Student: How does a binder suit a site where hydrophobic side chains lie among charges of both signs? The target is a carboxypeptidase regulatory-like domain-containing protein from Hyphomicrobiales: MSDERILHHGRVTDRHGAGVGNALVYVVQGTASTPEIAVKCDAAGHFRLALPPGHFRIEARSMAGAIGATEFEASRDDERIAIILDE

The starting antibody Fv is: VH: QVQLQQSGPRLVRPSQTLSLTCAISGDSVSNSNSYWSWIRQSPSRGLEWLGRTYYSFGWRNKYAVSVESRITVNPDTSRNQFTLQLNSVTPEDTALYYCARSYGRTLLRAYFDYWGQGTLVTVSS VL: QSALTQPASVSGSPGQSITISCTGTSSDDVIIELVHWYQQHPDKAPKVLLYEVSKRPSGVSSRFSGSKSGNTASLTISGLQAEDQADYHCQSITLNLRLVFGGGTKLTVL

Tutor: It has to cover nonpolar surface while leaving charged groups a partner or access to water. The structures here are modeled, so every effect on binding is a prediction. HC and LC mark the binder's heavy and light chains, each numbered sequentially. Each candidate is built on and compared with the incumbent, the best design so far.

Student: What does LC E52R, in CDR-L2, do?

Tutor: It makes a far poorer predicted binder. LC Glu52 forms a salt bridge with target Arg61, so reversing its charge probably turns attraction into repulsion.

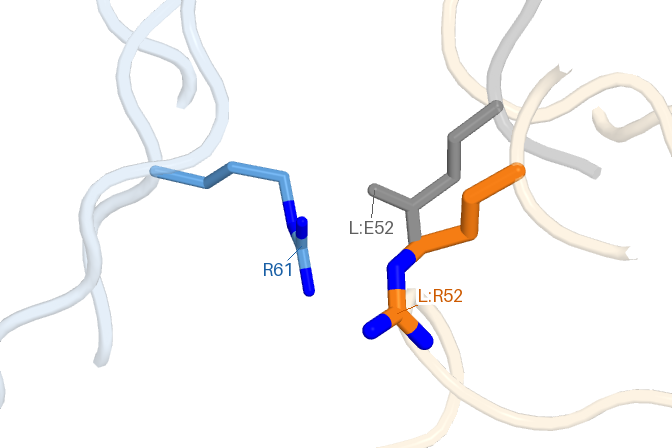
LC E52R is shown beside target Arg61, with the old side chain gray, the new one orange and the target blue. Throughout, dashed lines are the polar contacts of just the one model drawn; the text counts only contacts that most of the models share.

Student: And HC Y54N, HC L107Y and LC L95M together?

Tutor: That candidate is a poorer predicted binder. HC Tyr54 hydrogen-bonds to and rests against target Glu36, whereas neither HC Asn54 nor HC Tyr107 holds a lasting contact. LC Met95 keeps the backbone hydrogen bond to target Ala38 and adds packing. Losing the tyrosine may outweigh that, but no change is isolated.

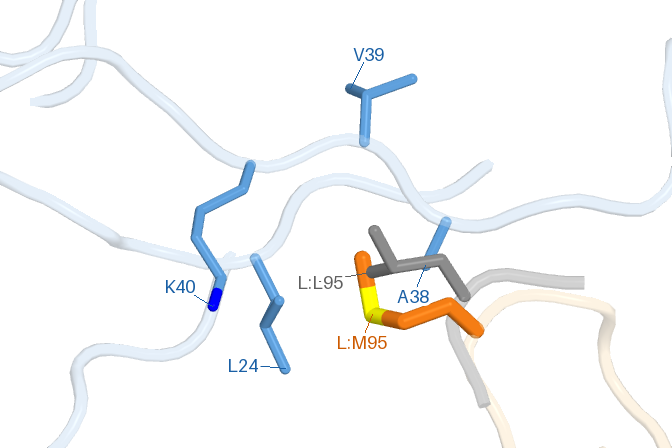
LC L95M is shown with target Leu24, Ala38, Val39 and Lys40.

Student: What about HC R52Y, Y54D and F57I, all in CDR-H2?

Tutor: The result is a far poorer predicted binder. HC Arg52's salt bridge to target Glu36 is removed, and HC Asp54 could repel that glutamate. HC Phe57, which lies against target Gln29 and Gly30, changes too, so the cause is uncertain.

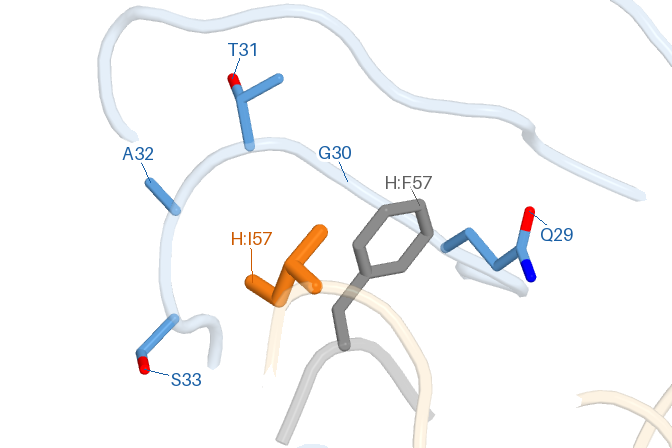
HC F57I appears with target Gln29 through Ser33.

Student: How does LC L34Y, in CDR-L1, fare?

Tutor: It is a much poorer predicted binder. LC Leu34 only grazes target Leu24 and Arg61, so its contacts do not explain the size of the drop.

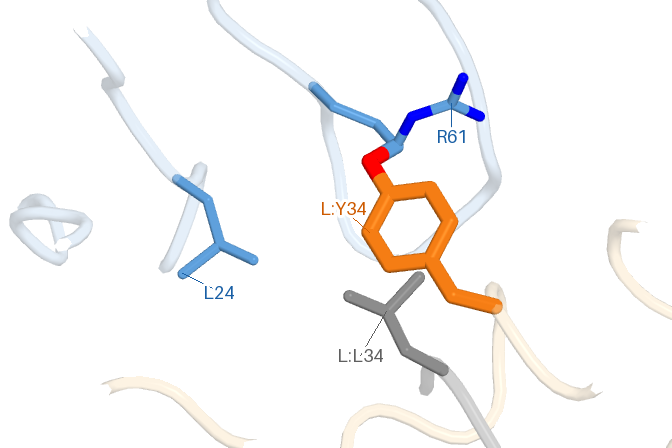
LC L34Y is drawn with target Leu24 and Arg61.

Student: Suppose HC T106K comes with LC N96W and L97V?

Tutor: These CDR3 changes give a far poorer predicted binder. HC Thr106 and LC Asn96 only brush the target, while LC Leu97 sits against target Glu36 and Ile37. Crowding or lost packing could be responsible, but the model cannot place this candidate reliably.

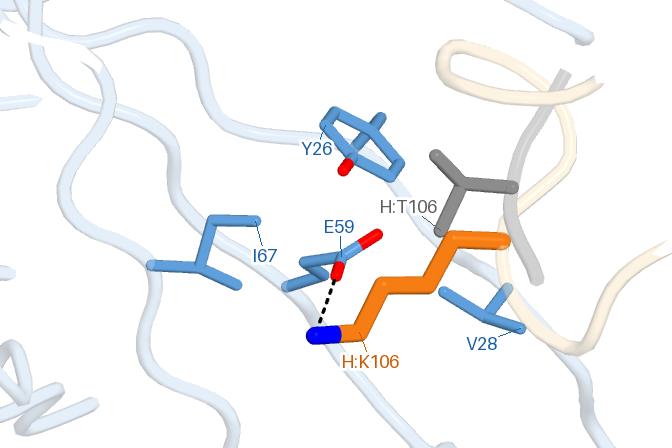
HC T106K is shown with target Tyr26, Val28, Glu59 and Ile67.

Student: And LC L34F?

Tutor: Again, a far poorer predicted binder. Phenylalanine lacks tyrosine's hydroxyl, which suggests that the ring itself fits badly near target Leu24 and Arg61.

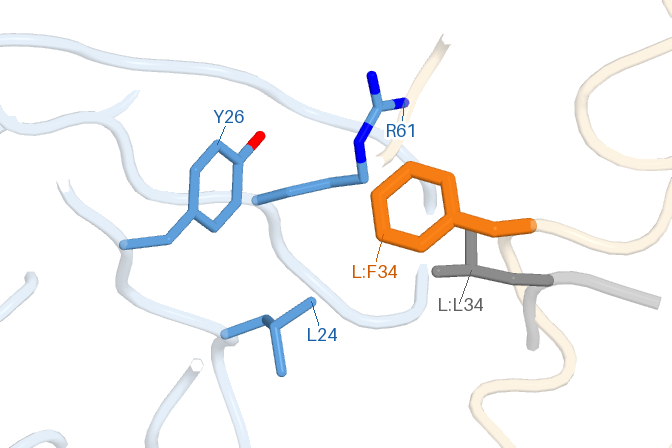
LC L34F appears with target Leu24, Tyr26 and Arg61.

Student: What happens with HC R60Y, in CDR-H2?

Tutor: It is a poorer predicted binder. HC Arg60 hydrogen-bonds to the backbone of target Thr34, and a stiffer tyrosine may be unable to do the same.

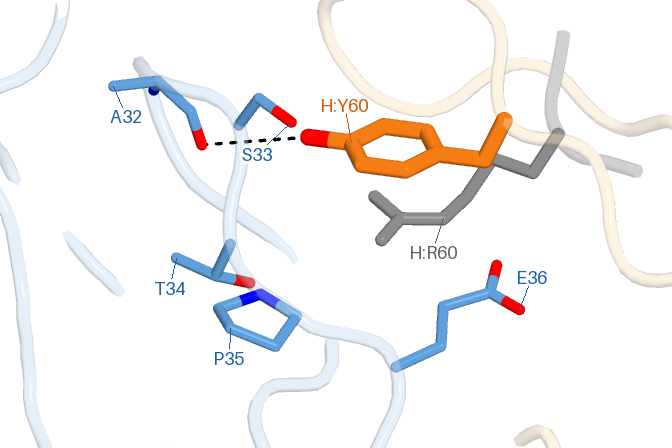
HC R60Y is drawn with target Ala32 through Glu36.

Student: How about HC F57Y with LC I31V and L34D?

Tutor: Together they yield a much poorer predicted binder. LC Ile31 lies against target Leu24, so trimming it and adding a charge nearby may spoil a nonpolar patch. The new hydroxyl near target Gly30 could also matter.

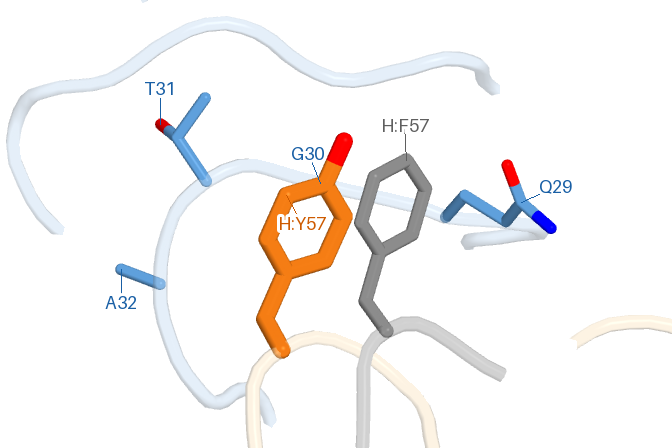
HC F57Y is shown with target Gln29 through Ala32.

Student: And LC L95Q alone, in CDR-L3?

Tutor: This is a far poorer predicted binder. LC Leu95 both covers target Ala38 and pairs with its backbone. Glutamine offers the same backbone, so its polar side chain is the likely problem.

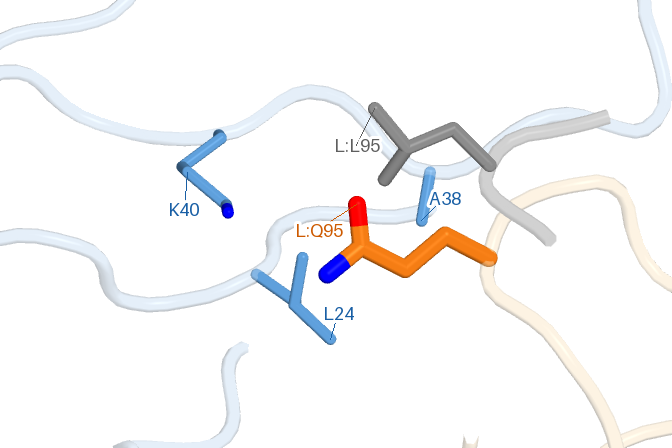
LC L95Q appears with target Leu24, Ala38 and Lys40.

Student: What does LC L97H give?

Tutor: A far poorer predicted binder. Histidine is more polar than leucine and may sit less well against target Ile37 and the carbon stem of Glu36.

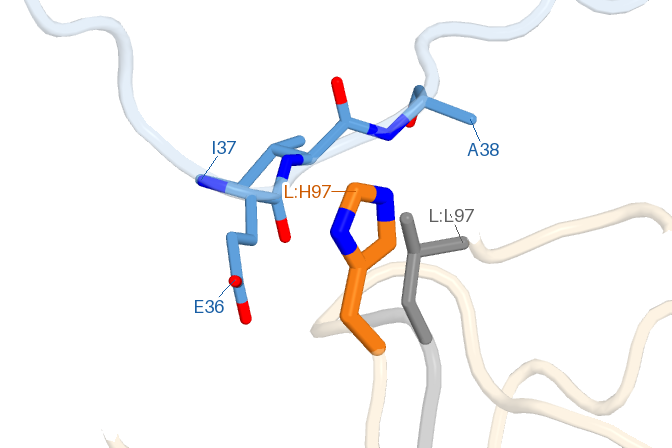
LC L97H is drawn with target Glu36, Ile37 and Ala38.

Student: What of HC S56F with LC L34D and L95W?

Tutor: That combination is a far poorer predicted binder. It adds bulk at HC Ser56, which skims target Val28, and at LC Leu95, beside target Ala38, while charging LC position 34. With no dependable pose, the effects cannot be separated.

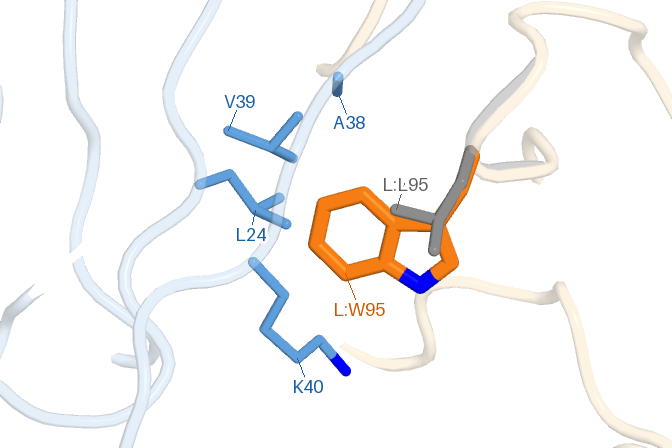
LC L95W, laid onto the incumbent's pose, is shown with target Leu24, Ala38, Val39 and Lys40.

Student: And LC L97D?

Tutor: It too is a much poorer predicted binder, so the starting design remains the incumbent. Aspartate probably gives up leucine's packing against target Ile37 while repelling target Glu36.

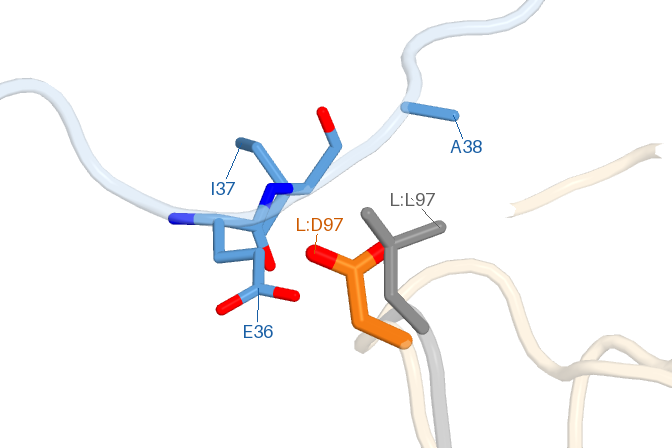
LC L97D, laid onto the incumbent's pose, appears with target Glu36, Ile37 and Ala38.

Student: How does LC I31L, in CDR-L1, compare?

Tutor: It is a far better predicted binder and becomes the incumbent. Both isomers touch target Leu24, but now LC Glu33 forms a salt bridge with target Lys40, LC Leu34 meets target Arg61, and LC Lys68 hydrogen-bonds to target Met63's backbone. HC Phe57 leaves target Gln29, and HC Lys62 loses its bond to target Glu36's backbone. Moving one branch point may let the whole interface settle differently.

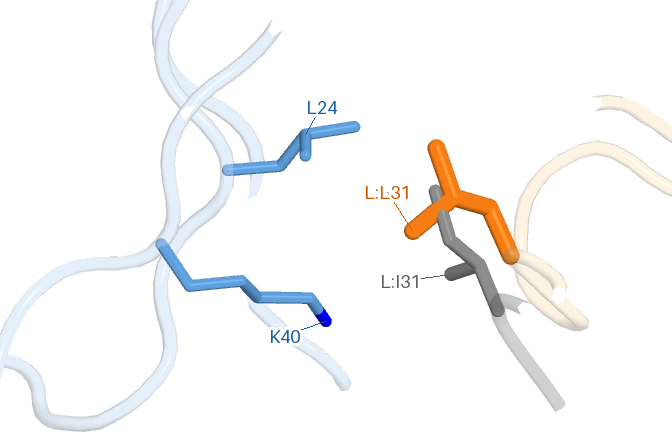
LC I31L is shown with target Leu24 and Lys40.

Student: With that kept, what does HC F57R do?

Tutor: It produces a far poorer predicted binder. In the incumbent, the ring lies along target Thr31, Ala32 and Ser33, whereas arginine hardly reaches target Gln29. This loop seems to favor a broad nonpolar face.

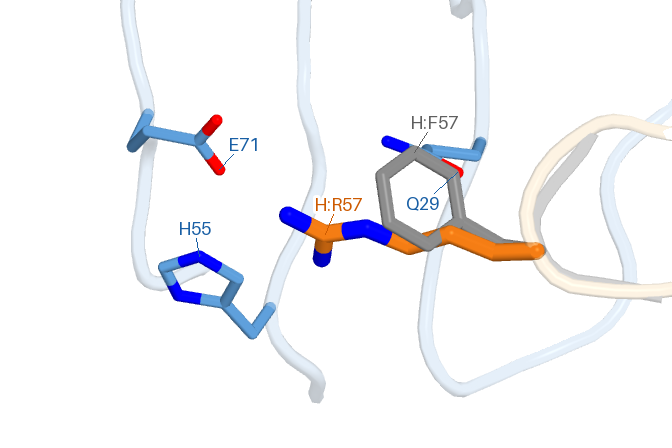
HC F57R is drawn with target Gln29, His55 and Glu71, with the old binder laid onto the new pose.

Student: And LC E33Q?

Tutor: The candidate is a poorer predicted binder. Glutamine rests against target Leu24 and Met63 but loses the salt bridge to target Lys40, which LC Leu95 also stops touching. Since the two side chains are similar in size, charge probably matters.

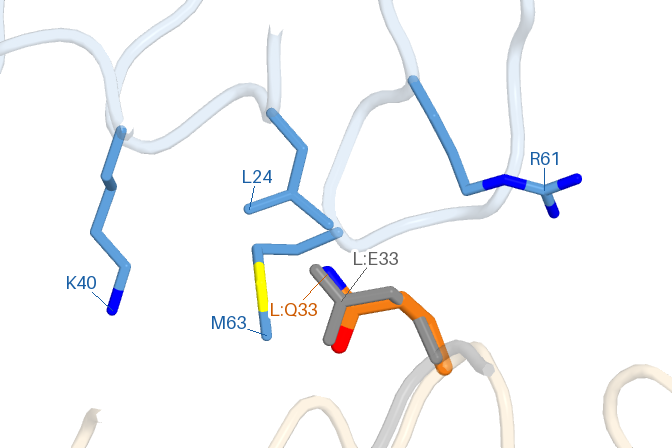
LC E33Q appears with target Leu24, Lys40, Arg61 and Met63.

Student: What about LC L97Y?

Tutor: A better predicted binder results, and the change carries forward. Tyrosine keeps the packing against target Glu36 and Ile37 and extends it to Ala38, although LC Leu95 loses target Lys40. Its large ring plausibly covers surface that histidine and aspartate cannot.

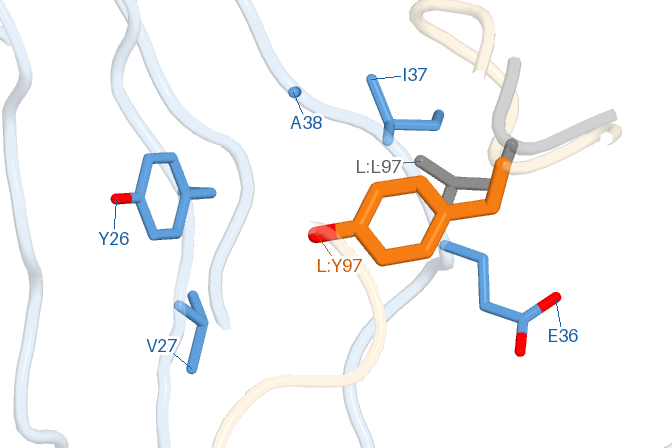
LC L97Y is shown with target Tyr26, Val27, Glu36, Ile37 and Ala38.

Student: And HC L107P and R109T, in CDR-H3, with LC L31V?

Tutor: This is a better predicted binder, and all three changes stay. HC Arg109 pairs with target Glu59 but sits near the like charge of target Arg61. Threonine sheds both interactions and still touches target Tyr26, while HC Arg105 takes up Glu59. HC Pro107, like leucine, only grazes target Glu36, and LC Val31 keeps target Leu24. LC Leu34 and Leu95 gain packing against target Leu24 and Lys40, respectively. Relieved repulsion is plausible, but no single change can be credited.

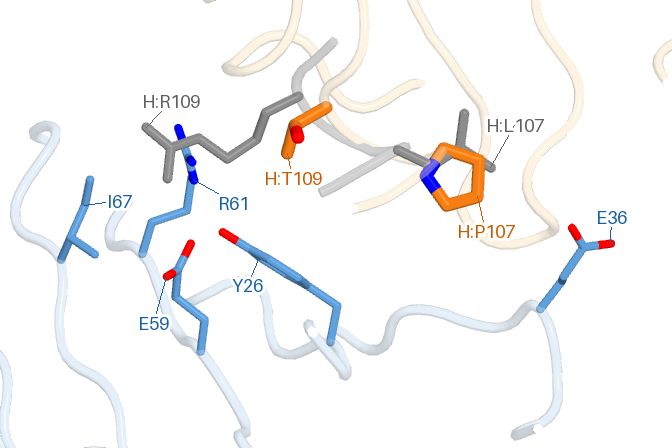
HC R109T and L107P are drawn with target Tyr26, Glu36, Glu59, Arg61 and Ile67.

Student: Which design is best overall?

Tutor: That one, a far better predicted binder than the start, from which it differs by HC L107P, HC R109T, LC I31V and LC L97Y: VH: QVQLQQSGPRLVRPSQTLSLTCAISGDSVSNSNSYWSWIRQSPSRGLEWLGRTYYSFGWRNKYAVSVESRITVNPDTSRNQFTLQLNSVTPEDTALYYCARSYGRTPLTAYFDYWGQGTLVTVSS VL: QSALTQPASVSGSPGQSITISCTGTSSDDVVIELVHWYQQHPDKAPKVLLYEVSKRPSGVSSRFSGSKSGNTASLTISGLQAEDQADYHCQSITLNYRLVFGGGTKLTVL

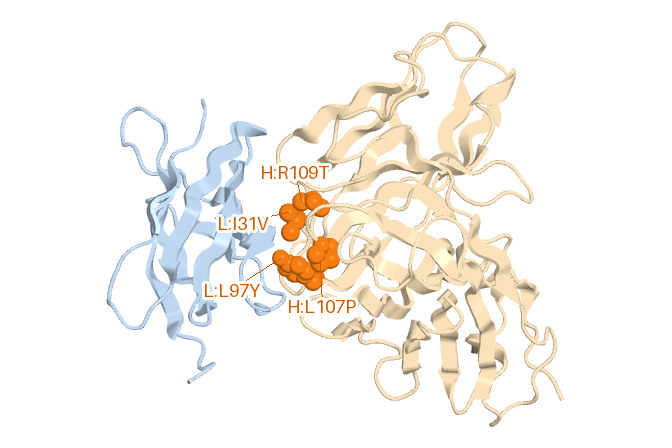
The whole complex shows the target in pale blue and the binder in pale orange, with side chains that differ from the start as orange spheres.

Student: So what does this target want from a binder?

Tutor: The predictions favor matched charges: LC Glu52 for target Arg61, LC Glu33 for target Lys40, and HC Arg105 for target Glu59. Target Glu36 is met by HC Arg52, Tyr54 and Lys62, with HC Arg60 hydrogen-bonding to the nearby backbone.

For packing, they favor HC Phe57 against the target's Gly30 to Ser33 stretch, LC Leu95 and Tyr97 around target Ala38, HC Leu108 and Thr109 on target Tyr26, and aliphatic residues at LC 31 and 34 over target Leu24. They disfavor positive charge facing target Arg61, aromatic rings at LC 34, arginine at HC 57, glutamine at LC 95, and histidine or aspartate at LC 97.